Mutations in a 94-residue minibinder against a bacterial repair protein for alkylated DNA

Target, a bacterial protein of the DNA repair system specific for alkylated DNA (possibly a single domain): MLQRLREASGVPFNTALANLYRDGRDSVAWHSDDEPELGAHPVIASLSLGATRRFLMRRKADHRHRRAFQLSHGSLLWMAGSTQEHWQHCLPKTARPVAARINLTFRAIGPYGVVGSGTPSSRLGLPESRVIPAGGPASAGVRSRSR

Starting binder: DLERIRDIAIDYILKAVTKRAKGDDFGLVPVLEVKESKDGKTAKITLEILISSKNKKPKEARKTLELPVNISDKDILKQLKEFFKKLMSELEKQ

Backbone model:
Amino acid sequence: MLQRLREASGVPFNTALANLYRDGRDSVAWHSDDEPELGAHPVIASLSLGATRRFLMRRKADHRHRRAFQLSHGSLLWMAGSTQEHWQHCLPKTARPVAARINLTFRAIGPYGVVGSGTPSSRLGLPESRVIPAGGPASAGVRSRSR
Amino acid sequence: DLERIRDIAIDYILKAVTKRAKGDDFGLVPVLEVKESKDGKTAKITLEILISSKNKKPKEARKTLELPVNISDKDILKQLKEFFKKLMSELEKQ
Repeated sequence: MLQRLREASGVPFNTALANLYRDGRDSVAWHSDDEPELGAHPVIASLSLGATRRFLMRRKADHRHRRAFQLSHGSLLWMAGSTQEHWQHCLPKTARPVAARINLTFRAIGPYGVVGSGTPSSRLGLPESRVIPAGGPASAGVRSRSR
Repeated sequence: DLERIRDIAIDYILKAVTKRAKGDDFGLVPVLEVKESKDGKTAKITLEILISSKNKKPKEARKTLELPVNISDKDILKQLKEFFKKLMSELEKQ
């Protein structure tokens, strides 16, 4: 998958993160993929496997501007351009009985600032199909950049 | 088979969308789904695109393309070109 995405997009994807959503109680809160190592305009690809879950996006500037997508098995979602600068996204809980979902998130991670223009650090590059925080959305990159 | 059709659709759509996602002023969120019909004879390709423009409301469109599962690679690409062109035309009218 990483190689296919690289060839199709020209983006130097070098990481894959897997998230397991066991049922409707597992979720991820509103956030953006805006860690410094992703660069100013990151490209994020997300492959959904298993149960269909609702995915929400909202404008940072006005939370009333929302969009919903149904991410079914085999769906590929791609977020590009200024999306992470202007939008947040989440996977809400649902009381409806749903089966498990796995999401594979593909990103290009490099030194602070610029993605795809420099040499990514091999220490930060992960093999394809890396795993599996169960249900936890906590991205290590928080908006504060306090590290 | 369905996996072959999905792979060709991913490659074509991501290339086409990447050409479209020029400059820092656009947010671009394509969502591509490929699944088999209940009878197993067709593949359904659904593409939904959200485009964010600077100082304008987001645009969106969603379309489905049905292809026979035994379709040739050449004919998949031909159908995808027309399908994507129609979707983008709908977005531009908004």

The site lay along an edge of the target's β-sheet. Binder strand 1 paired with it through backbone hydrogen bonds from L28, P30 and L32 to target A80, W78 and L76. Binder helix 1 covered target R4, A8, L76 and W78, while the binder's sheet met a patch including target M57, R67, F69 and W87. All structures and effects on binding described here were computed, and none was measured at the bench.

Mutant 1. R6M and G27L altered two lightly engaged binder residues: R6 in helix 1 grazed target G74, and G27 in strand 1 lay beside target A80, S82 and T83. The pair was predicted to worsen binding greatly and was discarded. No reliable complex emerged. Leucine may have been too bulky for the start of the paired strand, but its effect could not be separated from that of R6M.

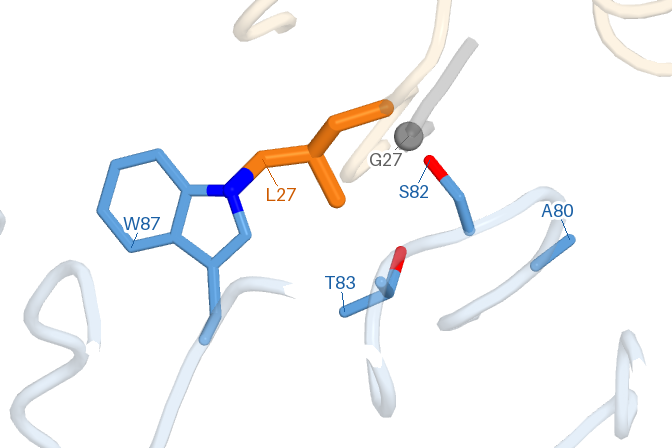
G27L beside target A80, S82, T83 and W87, with the old side chain in gray, the new one in orange and target residues in blue. Only one of the repeated predictions is pictured each time, with dashes for its possible hydrogen bonds; the text goes by what most predictions agree on, which may be fewer bonds.

Mutant 2. L50E replaced a strand 2 leucine that rested against target R67, F69 and W87. Predicted affinity stood far below that of the current lead, still the starting design. The binder could not be placed with confidence. A carboxylate was probably costly to bury against two aromatic rings, even with an arginine nearby.

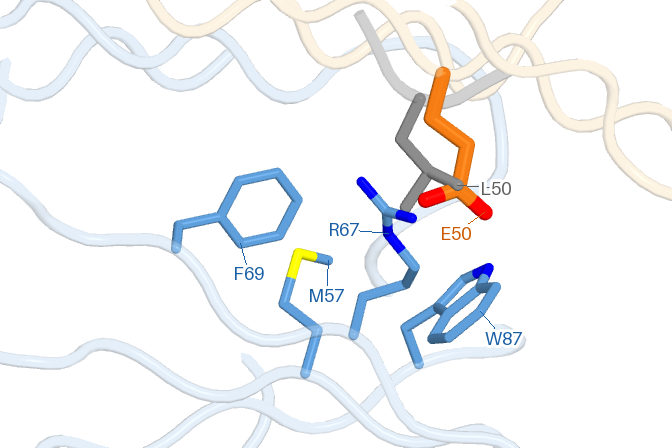
L50E with target M57, R67, F69 and W87.

Mutant 3. T18Q changed a helix 1 residue that brushed target S9, and L32R changed a strand 1 residue whose backbone paired with target L76. When the binder carried both, its computed affinity fell steeply, and the mutant was dropped. Its position on the target was uncertain. A long, charged side chain may have disturbed the strand pairing, although neither mutation was tested alone.

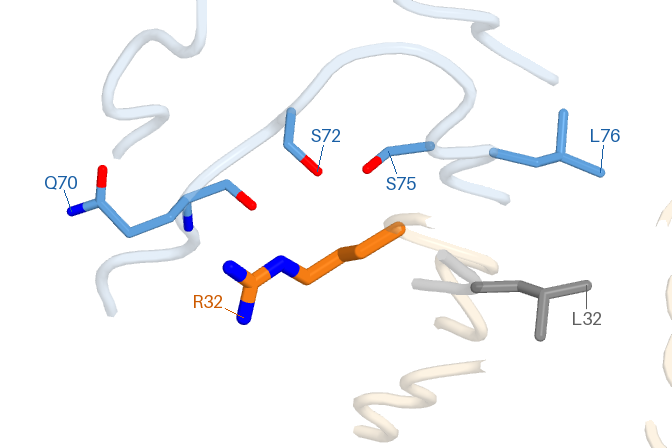
L32R laid onto the earlier design's pose, with target Q70, S72, S75 and L76.

Mutant 4. G27A added a methyl group near target A80, S82 and T83, and L50N replaced the leucine on target R67, F69 and W87. With these mutations, the modelled association deteriorated sharply, and the current lead was kept. No dependable contacts could be assigned. Both polar replacements of L50 had now fared badly, suggesting a need for a hydrophobic side chain, though loss of the glycine could also have contributed.

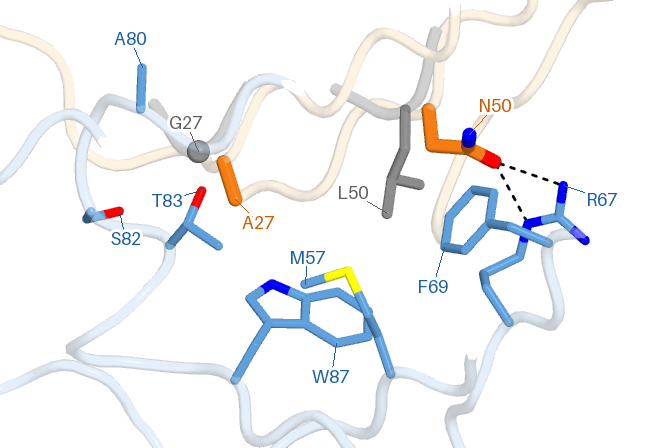
L50N and G27A with target M57, R67, F69, A80, S82, T83 and W87.

Mutant 5. S52K replaced a strand 2 serine that hydrogen-bonded to target W87. In models of the complex, this variant bound far less favorably than the current lead and was set aside. It had no trustworthy binding position. Lysine plausibly could neither fit the space nor reproduce the serine's hydrogen bond.

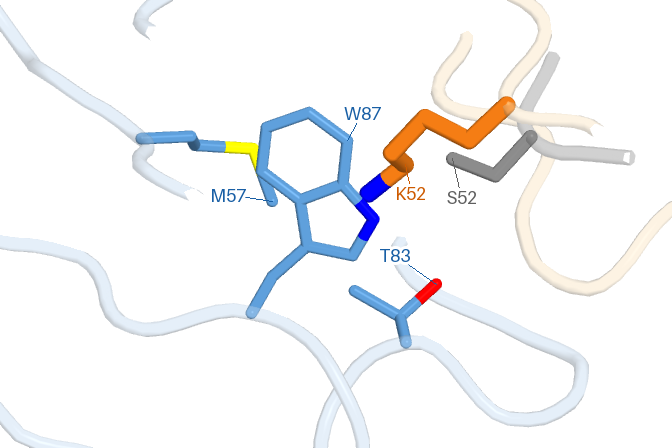
S52K with target M57, T83 and W87.

Mutant 6. E33D shortened a strand 1 side chain that hydrogen-bonded to S72 in a target loop. The mutation was predicted to improve binding, and this mutant became the current lead. D33 kept the bond and also packed against target S75, while binder I10 lost contact with target R4. The shorter acid may have held the same partner with less flexibility and a closer fit.

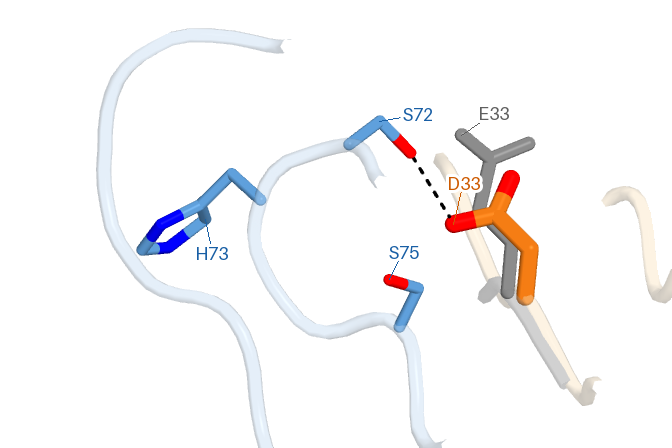
E33D with target S72, H73 and S75.

Mutant 7. D24G and S53Q both fell in binder loops, where D24 skimmed target H41 and S82, and the backbone of S53 hydrogen-bonded to target R59. Predicted affinity stood above that of the current lead, and both mutations were carried forward. The new residues made the same contacts as the old, and binder K54 lost a backbone hydrogen bond to target R59. The contacts did not explain the gain.

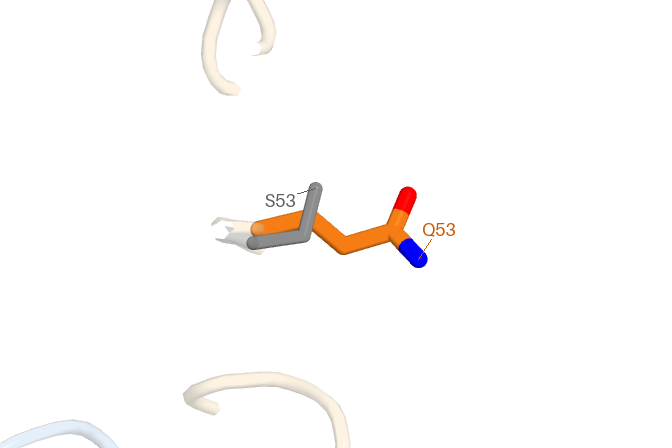
S53Q, with no target residue near enough to be drawn.

Mutant 8. D7W replaced a helix 1 aspartate salt-bridged to target R4, and F26L changed a loop residue whose backbone bonded to target S82. When the binder carried both, its expected affinity held about steady, and neither was adopted. W7 packed on target M1, R4 and L5, and L26 kept the backbone bonds. Binder D11 also lost its salt bridge to R4, and binder L14 lost contact with target L5 and A8. The new packing may simply have offset these losses.

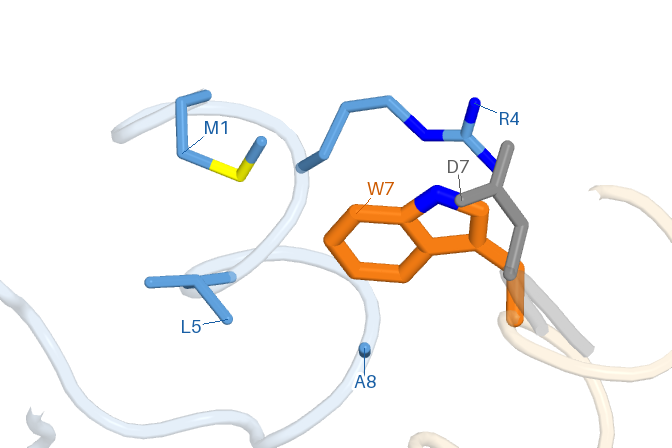
D7W with target M1, R4, L5 and A8.

Mutant 9. D11Y replaced a helix 1 aspartate that touched target A8 and formed a salt bridge with R4, while V29I enlarged a strand 1 valine seated among target M57, L77, M79 and T83. With the pair, the modelled association deteriorated, and the current lead remained. Y11 retained only the A8 contact, whereas I29 kept the valine's partners. Giving up R4 without new packing was a plausible cause, but crowding by isoleucine could not be excluded.

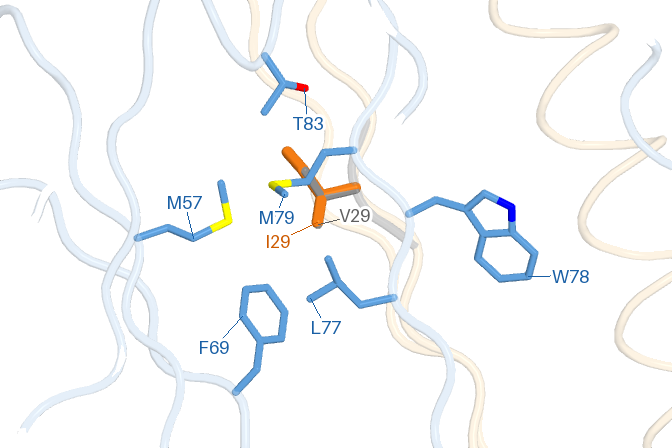
V29I with target M57, F69, L77, W78, M79 and T83.

Mutant 10. L14V shortened a helix 1 leucine lying on target L5, A8 and W78, and L28I changed a strand 1 residue whose backbone bonded to target A80 and T83. In the computed complex, this variant bound more favorably than the current lead and replaced it. V14 touched target A8, S9 and W78, and I28 added packing on A80 to its backbone bonds. Binder V29 and V31 lost contact with target L77. The β-branched isoleucine may have steadied the strand, or valine may have seated the helix better.

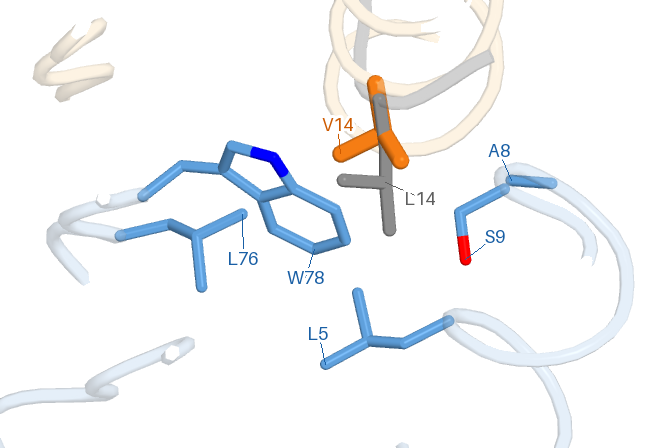
L14V with target L5, A8, S9, L76 and W78.

Mutant 11. E60S removed a strand 3 glutamate that lay against target R67 and formed a salt bridge with it. The mutation was predicted to leave binding essentially alone and was not retained. S60 scarcely reached R67. The salt bridge apparently contributed little, as is common for ion pairs that compete with water.

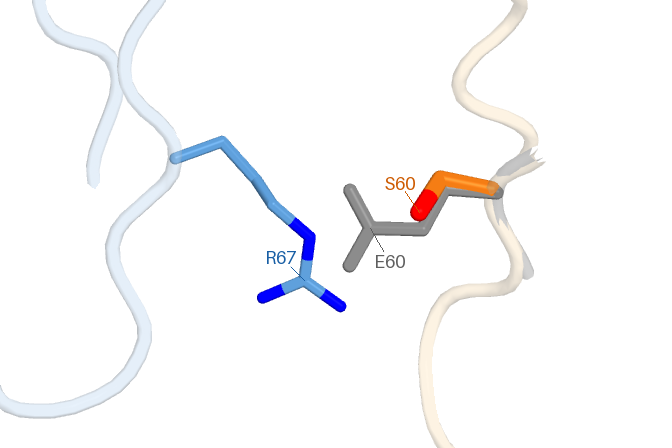
E60S with target R67.

Mutant 12. T18Q lengthened a helix 1 residue that now packed on target S9, and P30A replaced a strand 1 proline that both packed on target W78 and paired with its backbone. Computed affinity stood above that of the current lead, so both mutations were kept. Q18 reached target S9, V11, V43 and W78 and hydrogen-bonded to W78, while A30 kept only the backbone pairing. Binder V29 gained contact with target F69, and binder V31 with target L71. Glutamine's reach and a strand relieved of proline could each have helped. The result also pointed to L32R as the likelier liability in mutant 3, although the background differed.

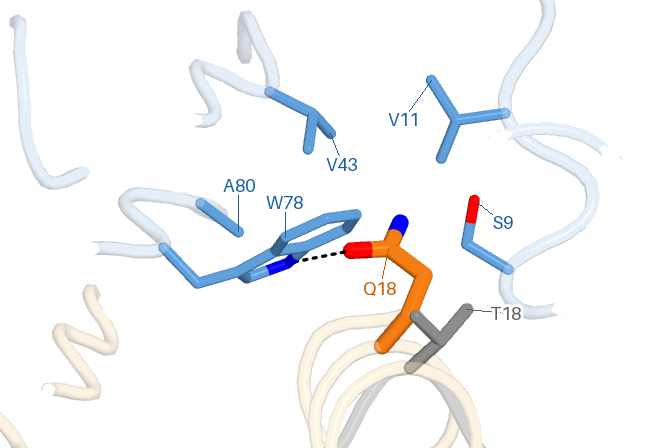
T18Q with target S9, V11, V43, W78 and A80.

Mutant 13. E60R reversed the charge of the strand 3 glutamate paired with target R67. When the binder carried it, predicted affinity held roughly steady, and the current lead was unchanged. R60 packed on R67 despite their like charges and hydrogen-bonded to the backbone of target A68. Binder K35 gained a hydrogen bond to target S72. These bonds may have offset some repulsion, but together with E60S the result suggested that charge mattered little here.

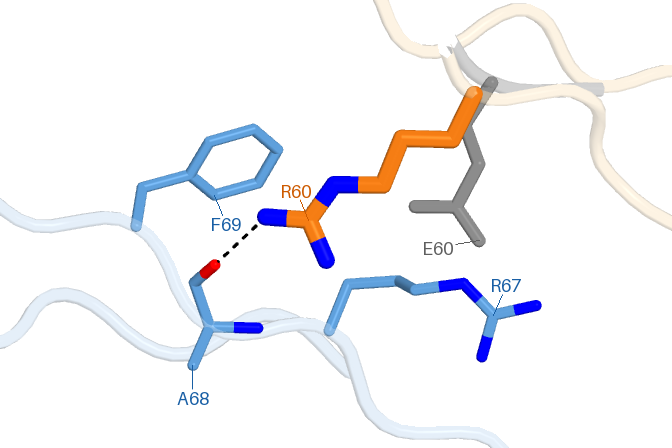
E60R with target R67, A68 and F69.

Mutant 14. V31A trimmed a strand 1 valine touching target F69 and L71, and E48Y replaced a strand 2 glutamate that also lay on F69. With both, the modelled association seemed to hold, and neither was taken forward. A31 and Y48 each contacted F69, and binder R6 gained packing on target G74. The L71 contact disappeared, as did binder L50's contact with F69 and binder K56's backbone bond to target R59. The larger residue may have compensated for the smaller one around F69.

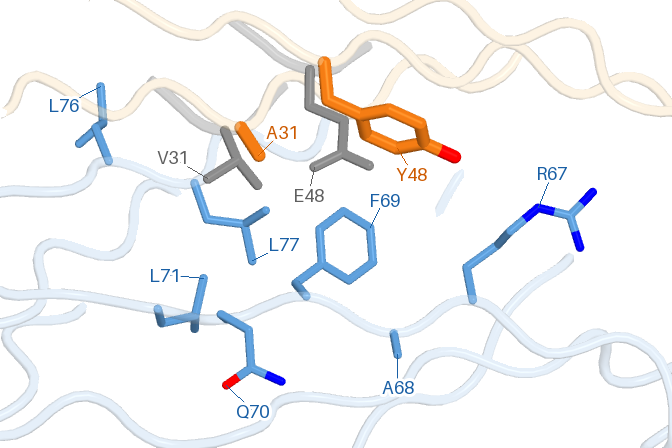
V31A and E48Y with target residues including R67, F69, L71 and L77.

Mutant 15. F26N and A30Y changed a loop residue and a strand 1 residue whose backbones paired with target S82 and W78, respectively. In models of the complex, this variant bound about as favorably as the current lead, which was retained. Both pairings survived, and binder N26 and D25 each added a backbone hydrogen bond to S82. Y30 packed on W78 and binder V31 regained target L77, but binder Q18 lost its contacts with target V11 and W78. Tyrosine appeared to take glutamine's place on the tryptophan without net benefit.

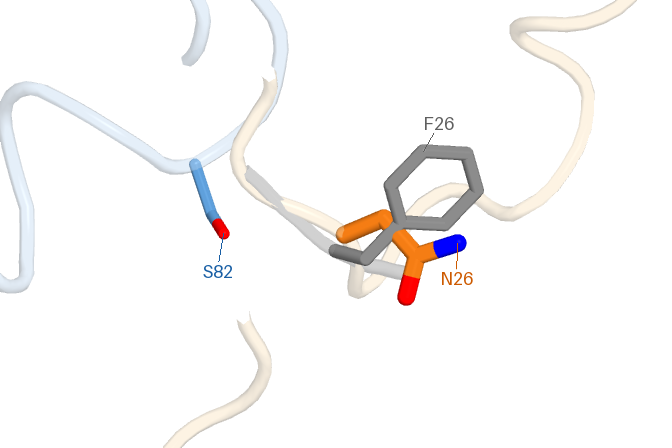
F26N with target S82.

The best design overall was mutant 12, which carried L14V, T18Q, D24G, L28I, P30A, E33D and S53Q. It was predicted to bind far better than the starting design, and its interface was modelled with confidence.

Final binder: DLERIRDIAIDYIVKAVQKRAKGGDFGIVAVLDVKESKDGKTAKITLEILISQKNKKPKEARKTLELPVNISDKDILKQLKEFFKKLMSELEKQ

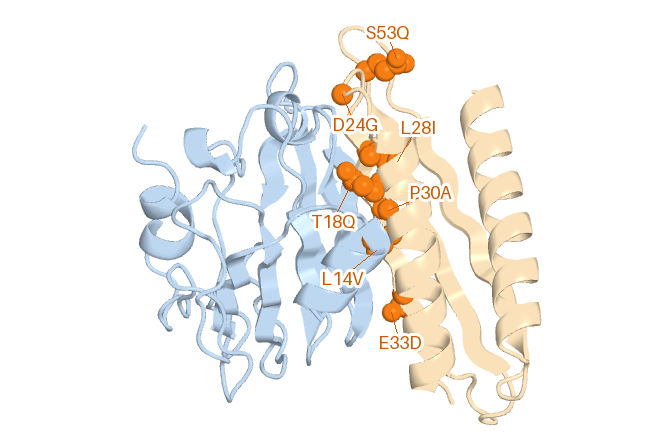
The whole final complex, with the target in pale blue, the binder in pale orange and side chains that differ from the start as orange spheres.

The predictions favored a binder that extended the target's sheet, with backbone hydrogen bonds from binder positions 26, 28, 30 and 32 to target S82, A80, W78 and L76. Around this pairing, the best design placed hydrophobic I28 on target A80, V29 among target M57, F69 and M79, and L50 on target F69 and W87. Short polar side chains suited binder position 52, with serine bonding to target W87, and position 33, with aspartate bonding to target S72. E33D was the only gain traced to a single mutation. On helix 1, the favored combination was acidic residues at 7 and 11 facing target R4, a compact valine at 14, and glutamine at 18 reaching target W78, accompanied by alanine at strand position 30.

Binder position 60 accepted acidic, neutral and basic residues, and positions 7, 26, 30, 31 and 48 tolerated paired mutations that largely traded one contact for another. The predictions argued most directly against glutamate at 50 and lysine at 52. Asparagine at 50, replacement of G27, methionine at 6, arginine at 32, tyrosine at 11 and isoleucine at 29 also appeared in disfavored designs, though only in double mutants that left their individual effects unresolved.